# Reading a minibinder interface on a transposase domain

The surface this binder covers is largely helical and nonpolar, with arginines at one edge and a leucine-bearing loop at another. It belongs to a Transposase InsH N-terminal domain-containing protein from Verrucomicrobiae.

Target sequence: MPPHMMLALLVYCYSNGILSSRKIERATYRDVAVRFLTADTDPDPDTICTFRRKNLPAISKAFVEILQLACEMGLLKVG

Starting minibinder, 89 residues: SEEERERKVRQLEELVKRFRQFIRAYREHRNGSHEAKMVLRILLGLAMMLMMTLVEQIGSEPAEEIMEEVTEEYEEFMEEIKEEEEANQ

In silico complex, binder last:
Amino acid sequence: MPPHMMLALLVYCYSNGILSSRKIERATYRDVAVRFLTADTDPDPDTICTFRRKNLPAISKAFVEILQLACEMGLLKVG
Amino acid sequence: SEEERERKVRQLEELVKRFRQFIRAYREHRNGSHEAKMVLRILLGLAMMLMMTLVEQIGSEPAEEIMEEVTEEYEEFMEEIKEEEEANQ
Repeated sequence: MPPHMMLALLVYCYSNGILSSRKIERATYRDVAVRFLTADTDPDPDTICTFRRKNLPAISKAFVEILQLACEMGLLKVG
Repeated sequence: SEEERERKVRQLEELVKRFRQFIRAYREHRNGSHEAKMVLRILLGLAMMLMMTLVEQIGSEPAEEIMEEVTEEYEEFMEEIKEEEEANQ
């Protein structure tokens, strides 16, 4: 599975409360958006865990960018 | 190393505070735009991914207990949102 597709899958799942590798695997065949993102590929739990570890810098960069967007939109209070 | 582990623990603690801030922000913007809620949900998802990875790298029982607590908080929050969405159908 291409790295950008895996990142999109994980962001989608985690943002929708699909947190365990088993639930993510089930979502790949039950959720239309997930099936579209994965092109019918089923990542196993070890692949998901390995992806998070190997791509931590990209995930961190995305976090900082979205955090900055939220601040610019006035969604986060200081304190 | 012990220094690196301590740094990761501090990062984890900061992320937990941020995560709880994001939940509060979502509740405050419950009646806000779809875009505002989507941004906050994406932010929560990314925070969860970072915390899970930090906990795996720290590998300590206290870090794992923190992750369990945060995961329960997030699952309860997501159930709250789903119930609200179903009630508004």

All structures and binding changes here are a computational model's predictions, not observations. Each candidate mutates the best design so far, the incumbent, and is compared with it. Mutated residues are always the binder's, and the residues they touch are the target's.

## Along the binder's second helix

Q: Ala36 packs against target Leu75, while Thr53 hydrogen-bonds to Arg52 and touches Leu56. What does A36W+T53F do?

A: Computed binding goes down sharply, and the model finds no reliable placement. Either large ring could crowd a site that held a small residue.

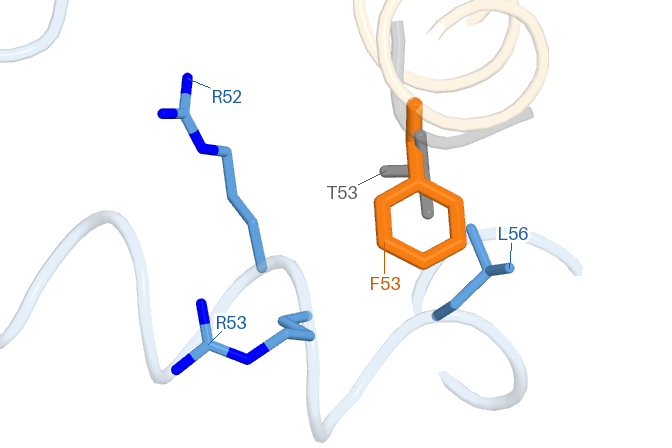
T53F near target Arg52, Arg53 and Leu56, with the old side chain gray, the new one orange and target residues blue. Here and below, any dashes link polar atoms that lie close in one sampled model; a bond that most other predictions lack is treated as absent in the text.

Q: Leu46 rests on target Ala62, Phe63 and Ile66, and Glu56 forms salt bridges with Arg52 and Arg53. How does L46F+E56Y compare?

A: It is about level by the score, so the incumbent stays. Phe46 gives up Ile66 but reaches Val11 and Ile59, while Tyr56 only grazes Arg53. New packing may offset the lost charge pairs.

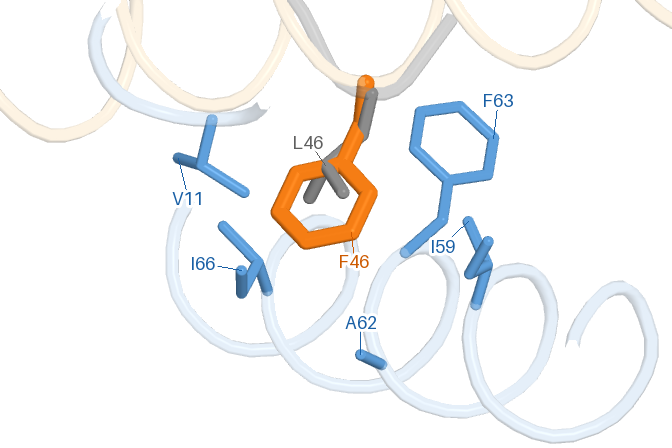
L46F among target Val11, Ile59, Ala62, Phe63 and Ile66.

Q: Glu35 grazes target Met73, and Val39 packs against Ala70, Met73 and Leu75. What follows from E35V+V39L?

A: Computed binding hardly moves. Val35 remains marginal, and Leu39 lies on Leu69 and Met73. Binder Met49 gains Val11 while other contacts with Ile66 and Leu75 lapse, suggesting an even trade.

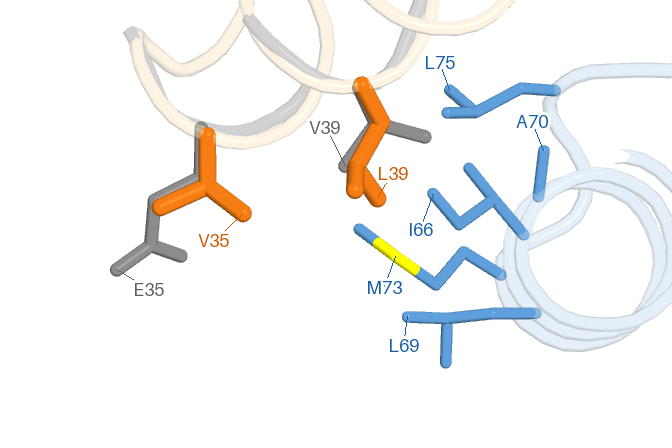
V39L and E35V near target Ile66, Leu69, Ala70, Met73 and Leu75.

Q: Leu40 touches target Leu75, and Glu56 pairs with Arg52 and Arg53. How does L40E+E56R fare?

A: It is far inferior by the score, with no dependable pose. One mutation puts a charge against a nonpolar side chain, and the other brings positive charges together. Either could be responsible.

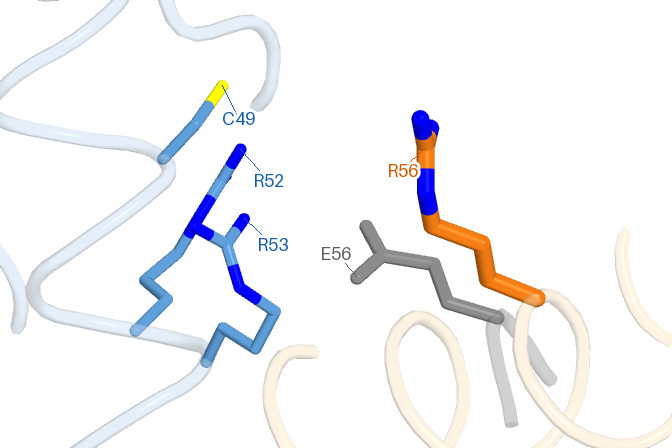
E56R near target Cys49, Arg52 and Arg53.

## The first helix and the target's terminal loop

Q: Gln21 hydrogen-bonds to the backbone of target Lys77, a residue Glu28 only brushes. What comes of Q21W+E28D?

A: The score is about the same. Trp21 packs against Leu76, Asp28 has no lasting contact, and binder Val39 picks up Leu69. Packing plausibly replaces the hydrogen bond.

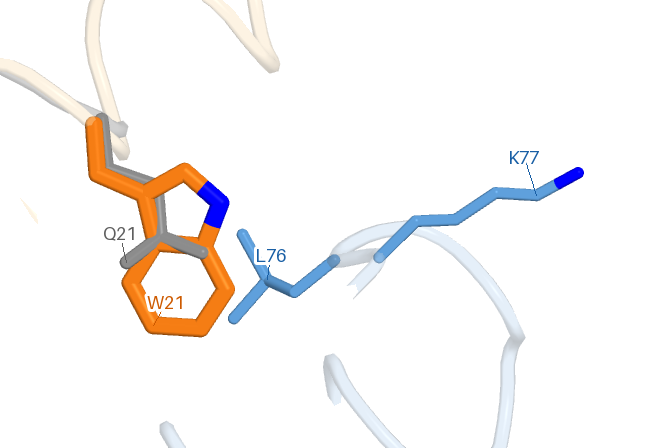
Q21W beside target Leu76 and Lys77.

Q: Ala25 lightly touches target Leu75 and Leu76, as Gly45 does Tyr14 and Ser15. What about A25I+G45Y?

A: Computed binding goes down. Ile25 reaches Leu76, but Tyr45 makes little contact. Binder Arg41 loses hydrogen bonds to Ser15 and Asn16, and Thr53 loses its bond to Arg52, perhaps because added bulk displaces the helix.

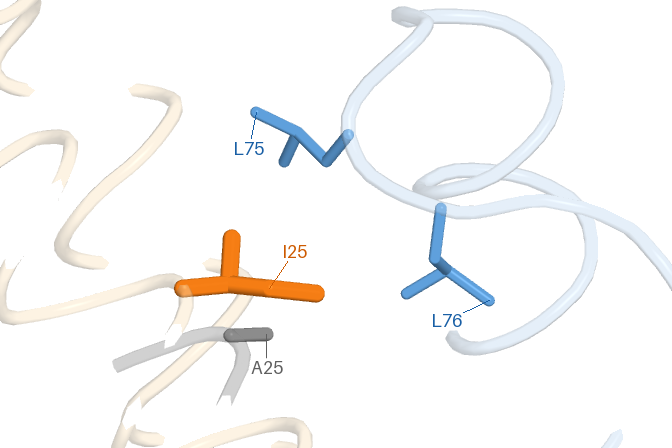
A25I beside target Leu75 and Leu76.

Q: With Ala25 just reaching those leucines and Glu35 skimming target Met73, how does A25R+E35L compare?

A: It roughly ties the incumbent. Arg25 bonds to the Leu75 backbone and packs against Leu76, and Leu35 meets Met73. Binder Met49 gains Val11, while Leu40 loses Leu75. The contacts leave the lack of improvement unexplained.

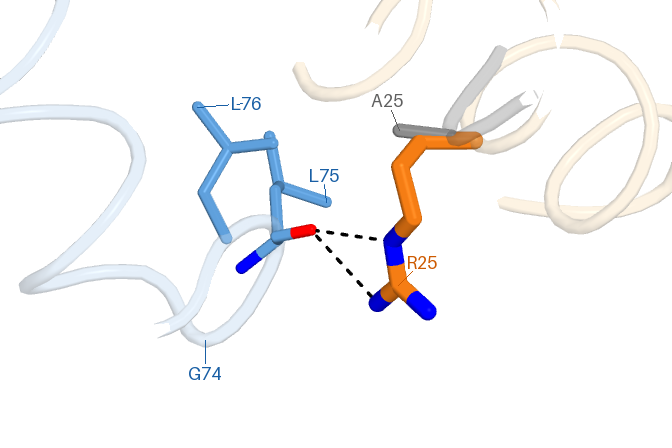
A25R near target Gly74, Leu75 and Leu76.

Q: Phe22 spans target Phe63, Leu67 and Leu76, and His29 rests on Leu75. What does F22M+H29I bring?

A: Computed binding is little changed. Met22 keeps Phe63 and Leu76, while Ile29 scarcely reaches Leu75. Binder Leu40 and Ala47 gain contacts as Ile42 and Leu46 lose Ile66. Flexible methionine may adequately replace the ring.

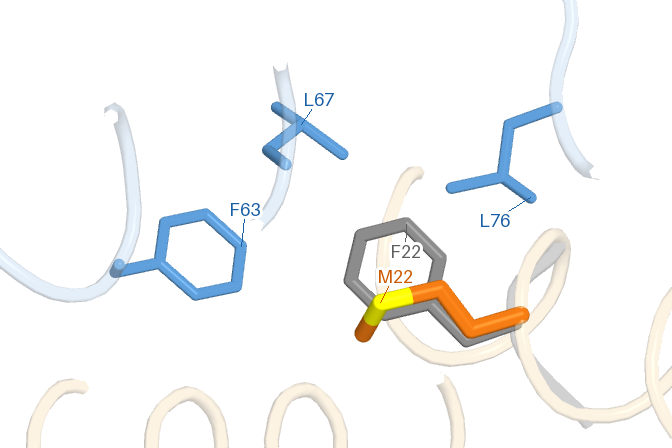
F22M facing target Phe63, Leu67 and Leu76.

## Around target Phe63 and Tyr14

Q: Ala25 sits at the edge of target Leu75 and Leu76, while Leu43 nestles against Phe63, Ile66 and Leu67. How does A25Y+L43Y do?

A: It is much inferior by the score, and the complex cannot be placed with confidence. Tyrosine may be too bulky at either site.

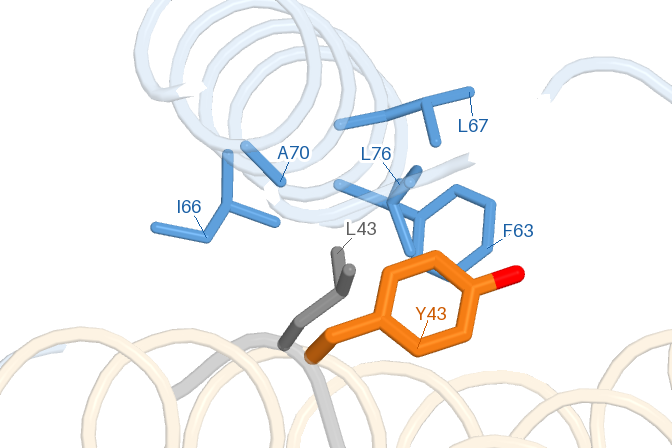
L43Y among target Phe63, Ile66, Leu67, Ala70 and Leu76.

Q: Met52 packs against target Tyr14 and Arg52, and Glu75 grazes Leu19 and Lys23. What happens with M52Q+E75L?

A: Computed binding goes up, and this candidate becomes the incumbent. Gln52 hydrogen-bonds to Tyr14 while still touching Arg52, and binder Leu75 covers Gly17 and Leu19. Binder Met48 shifts from Leu19 to Tyr14, and Met49 gains Val11. An amide seems to suit the polar groups, and leucine the nonpolar patch, but their contributions cannot be separated.

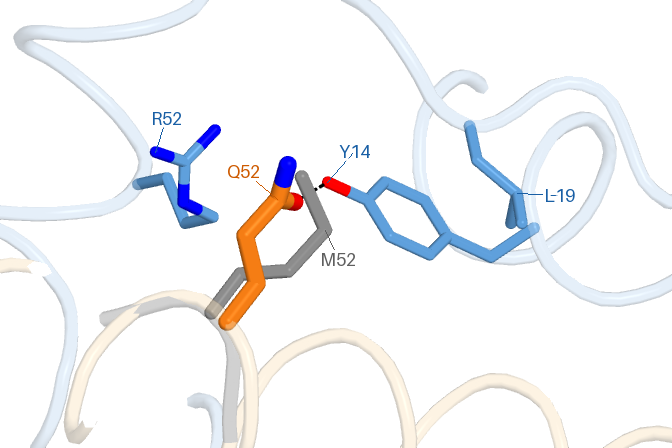
M52Q near target Tyr14, Leu19 and Arg52.

Q: Leu43 contacts target Phe63, Ile66 and Leu67, and Ala47 barely reaches Phe63. What does L43F+A47K do?

A: Computed binding goes down steeply, leaving no trustworthy pose. The ring may overfill its site, or lysine's length and charge may sit poorly beside Phe63.

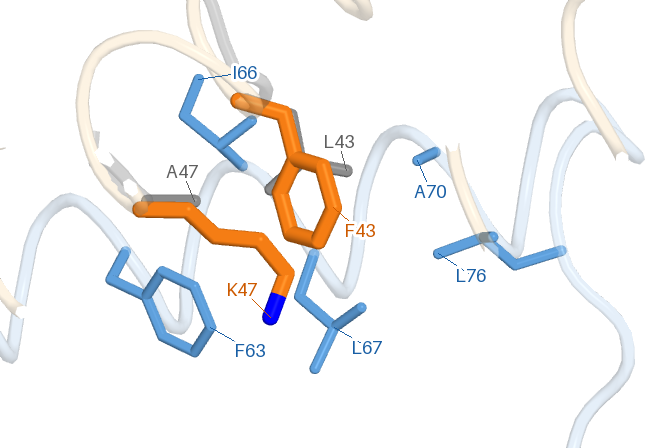
L43F and A47K near target Phe63, Ile66, Leu67, Ala70 and Leu76.

## The rim and the loop leucines

Q: Neither Val16 nor Glu28 holds a steady target contact in the incumbent. How does V16A+E28K compare?

A: The two designs score about alike. Both positions stay out of steady contact, which probably explains it, although binder Arg18 gains a bond to the Gly79 backbone.

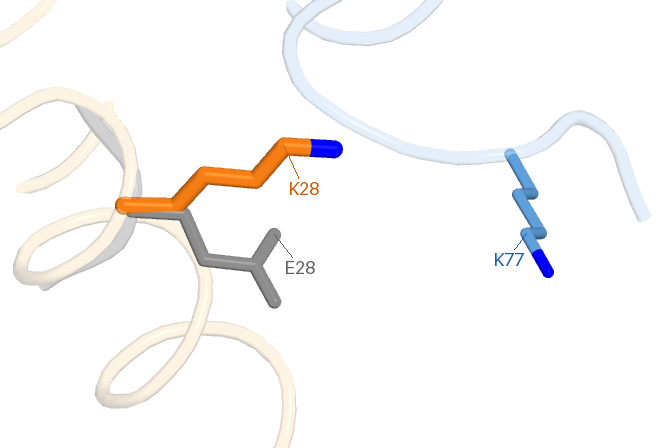
E28K with target Lys77.

Q: Glu28 has no lasting partner, and Leu40 packs against target Leu75. What follows from E28R+L40Y?

A: This candidate is superior by the score and takes over as incumbent. Tyr40 packs against Leu75 and Leu76 and hydrogen-bonds to the Leu75 backbone, a pairing suited to a ring with a hydroxyl. Arg28 makes no steady contact, so tyrosine is the likelier contributor, though it is not tested alone.

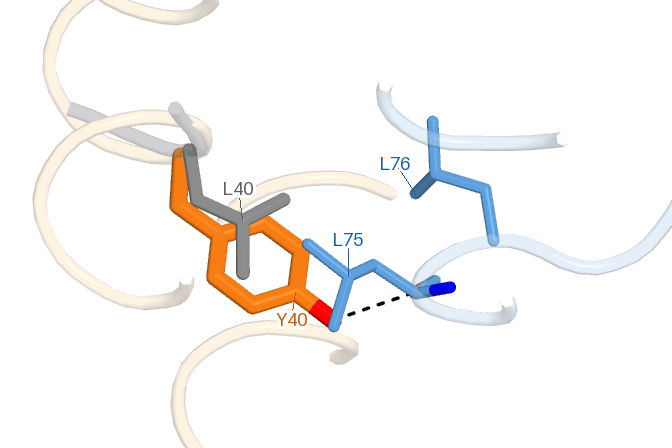
L40Y beside target Leu75 and Leu76.

## The nonpolar center and its borders

Q: Ala47 brushes target Phe63, and Glu79 has no steady partner. How does A47L+E79A fare?

A: Computed binding goes down. Leu47 packs against Phe63, and Ala79 remains unengaged. Despite new loop contacts elsewhere, binder Leu15 loses Phe63, Phe22 loses Leu76, and Ala36 loses Leu75. The larger residue may unsettle existing packing.

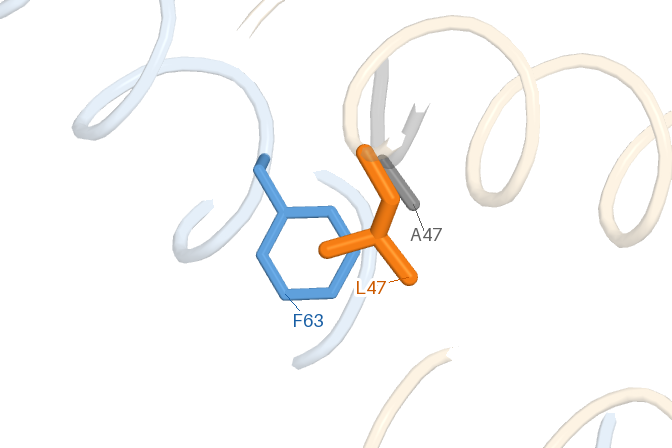
A47L beside target Phe63.

Q: Leu43 lies against target Phe63, Ile66 and Leu67, and Leu50 against Ile59, Ser60 and Phe63. What about L43Y+L50W?

A: By the score it is far inferior. Tyr43 keeps the same partners, Trp50 swaps Ile59 for Leu56, and binder Val39 gains contacts, but binder Phe22 loses Phe63. Crowding around Phe63 is a possible cause.

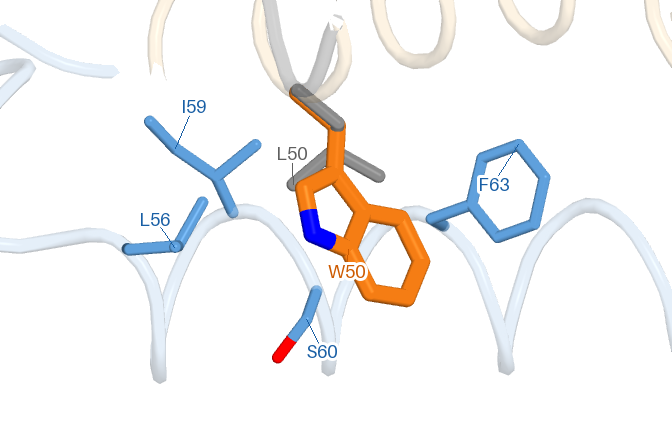
L50W near target Leu56, Ile59, Ser60 and Phe63.

Q: Ala47 just touches target Phe63, while Phe77 makes no steady contact. What comes of A47L+F77L?

A: It is inferior by the score. Leu47 meets Phe63, Leu77 has no stable partner, and binder Gln52 loses a hydrogen bond to Arg52. Binder Leu15 again loses Phe63, so two different pairings cast suspicion on A47L.

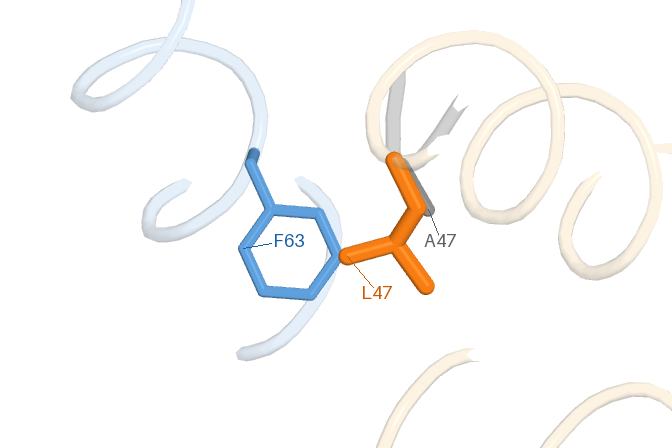
A47L next to target Phe63.

Q: Val39 fits against target Ala70, Met73 and Leu75, and Gln57 skims Leu56. What does V39W+Q57L do?

A: Computed binding goes down a long way, with no reliable docking. Since leucine was tolerated at 39, tryptophan may exceed the available room, though Q57L could contribute.

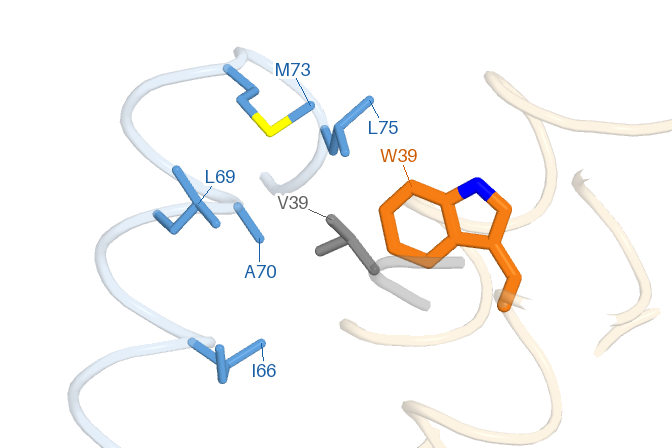
V39W laid onto the incumbent's pose, near target Ile66, Leu69, Ala70, Met73 and Leu75.

Q: Ala25 grazes target Leu75 and Leu76, while Tyr40 packs against both and bonds to the Leu75 backbone. How does A25L+Y40H compare?

A: It proves greatly inferior by the score. His40 retains only Leu76, Leu25 has no steady contact, and binder Phe22, Val39 and Met49 each lose a partner. Histidine may be too short and polar to replace tyrosine, but A25L may share the blame.

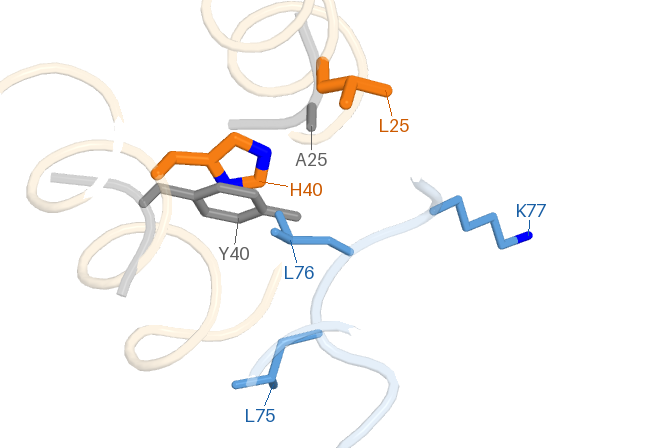
Y40H and A25L near target Leu75, Leu76 and Lys77.

Q: Phe22 touches target Phe63, Leu67 and Leu76, and Leu43 touches Phe63, Ile66 and Leu67. What results from F22H+L43M?

A: Computed binding goes down. His22 keeps only Leu76, and Met43 exchanges Phe63 for Leu76. Among other shifts, binder Arg41 loses its bonds to Ser15 and Asn16. Both mutated positions leave Phe63, a plausible cost even though binder Ala47 now packs there.

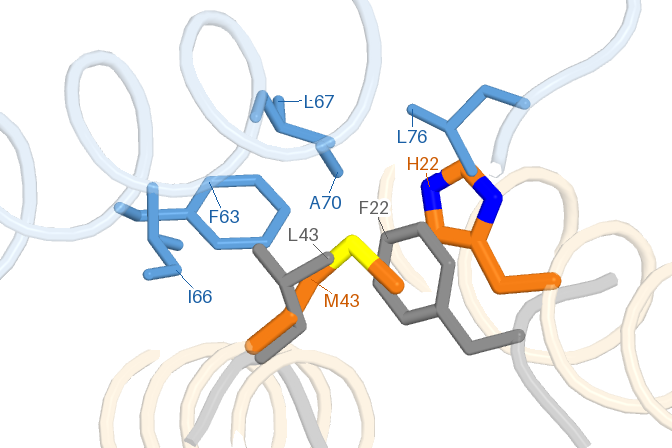
L43M and F22H among target Phe63, Ile66, Leu67, Ala70 and Leu76.

## What this target wants

The best design carries M52Q+E75L and E28R+L40Y. It is far superior to the start by the score, with a confidently predicted interface.

Final sequence: SEEERERKVRQLEELVKRFRQFIRAYRRHRNGSHEAKMVYRILLGLAMMLMQTLVEQIGSEPAEEIMEEVTEEYLEFMEEIKEEEEANQ

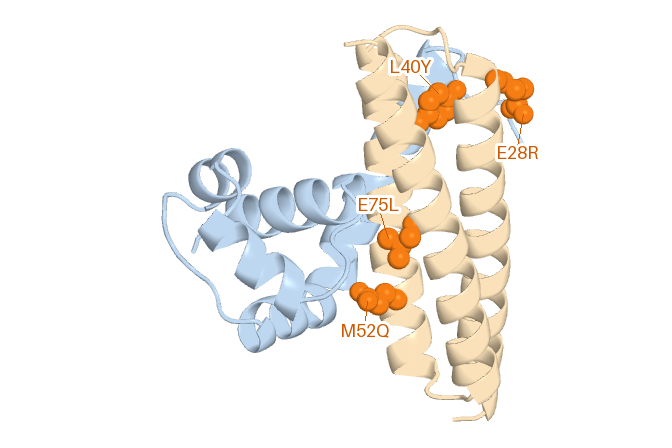
The final complex, with the target pale blue, the binder pale orange and side chains that differ from the start as orange spheres.

The predictions favor a nonpolar center, with binder Leu15, Phe22, Leu43, Leu46 and Leu50 around target Phe63, and binder Ile42 and Met49 reaching target Val11. Binder positions 22 and 46 appear to accept other hydrophobic residues, but every candidate replacing Leu43 scores lower.

At the target's terminal loop, they favor binder Tyr40 for combined packing and backbone hydrogen bonding, beside a modestly sized hydrophobic residue at 39. Across the interface, they favor binder Gln52 against target Tyr14 and Arg52, and binder Leu75 over target Leu19. Binder Arg41, Thr53, Glu56 and Tyr74 supply further polar links, although the salt bridges seem replaceable.

The computed results argue against rings at binder positions 36, 43, 45 and 53, tryptophan at 39 or 50, larger hydrophobic residues at 25, enlarging Ala47, glutamate or histidine at 40, and arginine at 56. Each warning comes from paired mutations and is therefore provisional.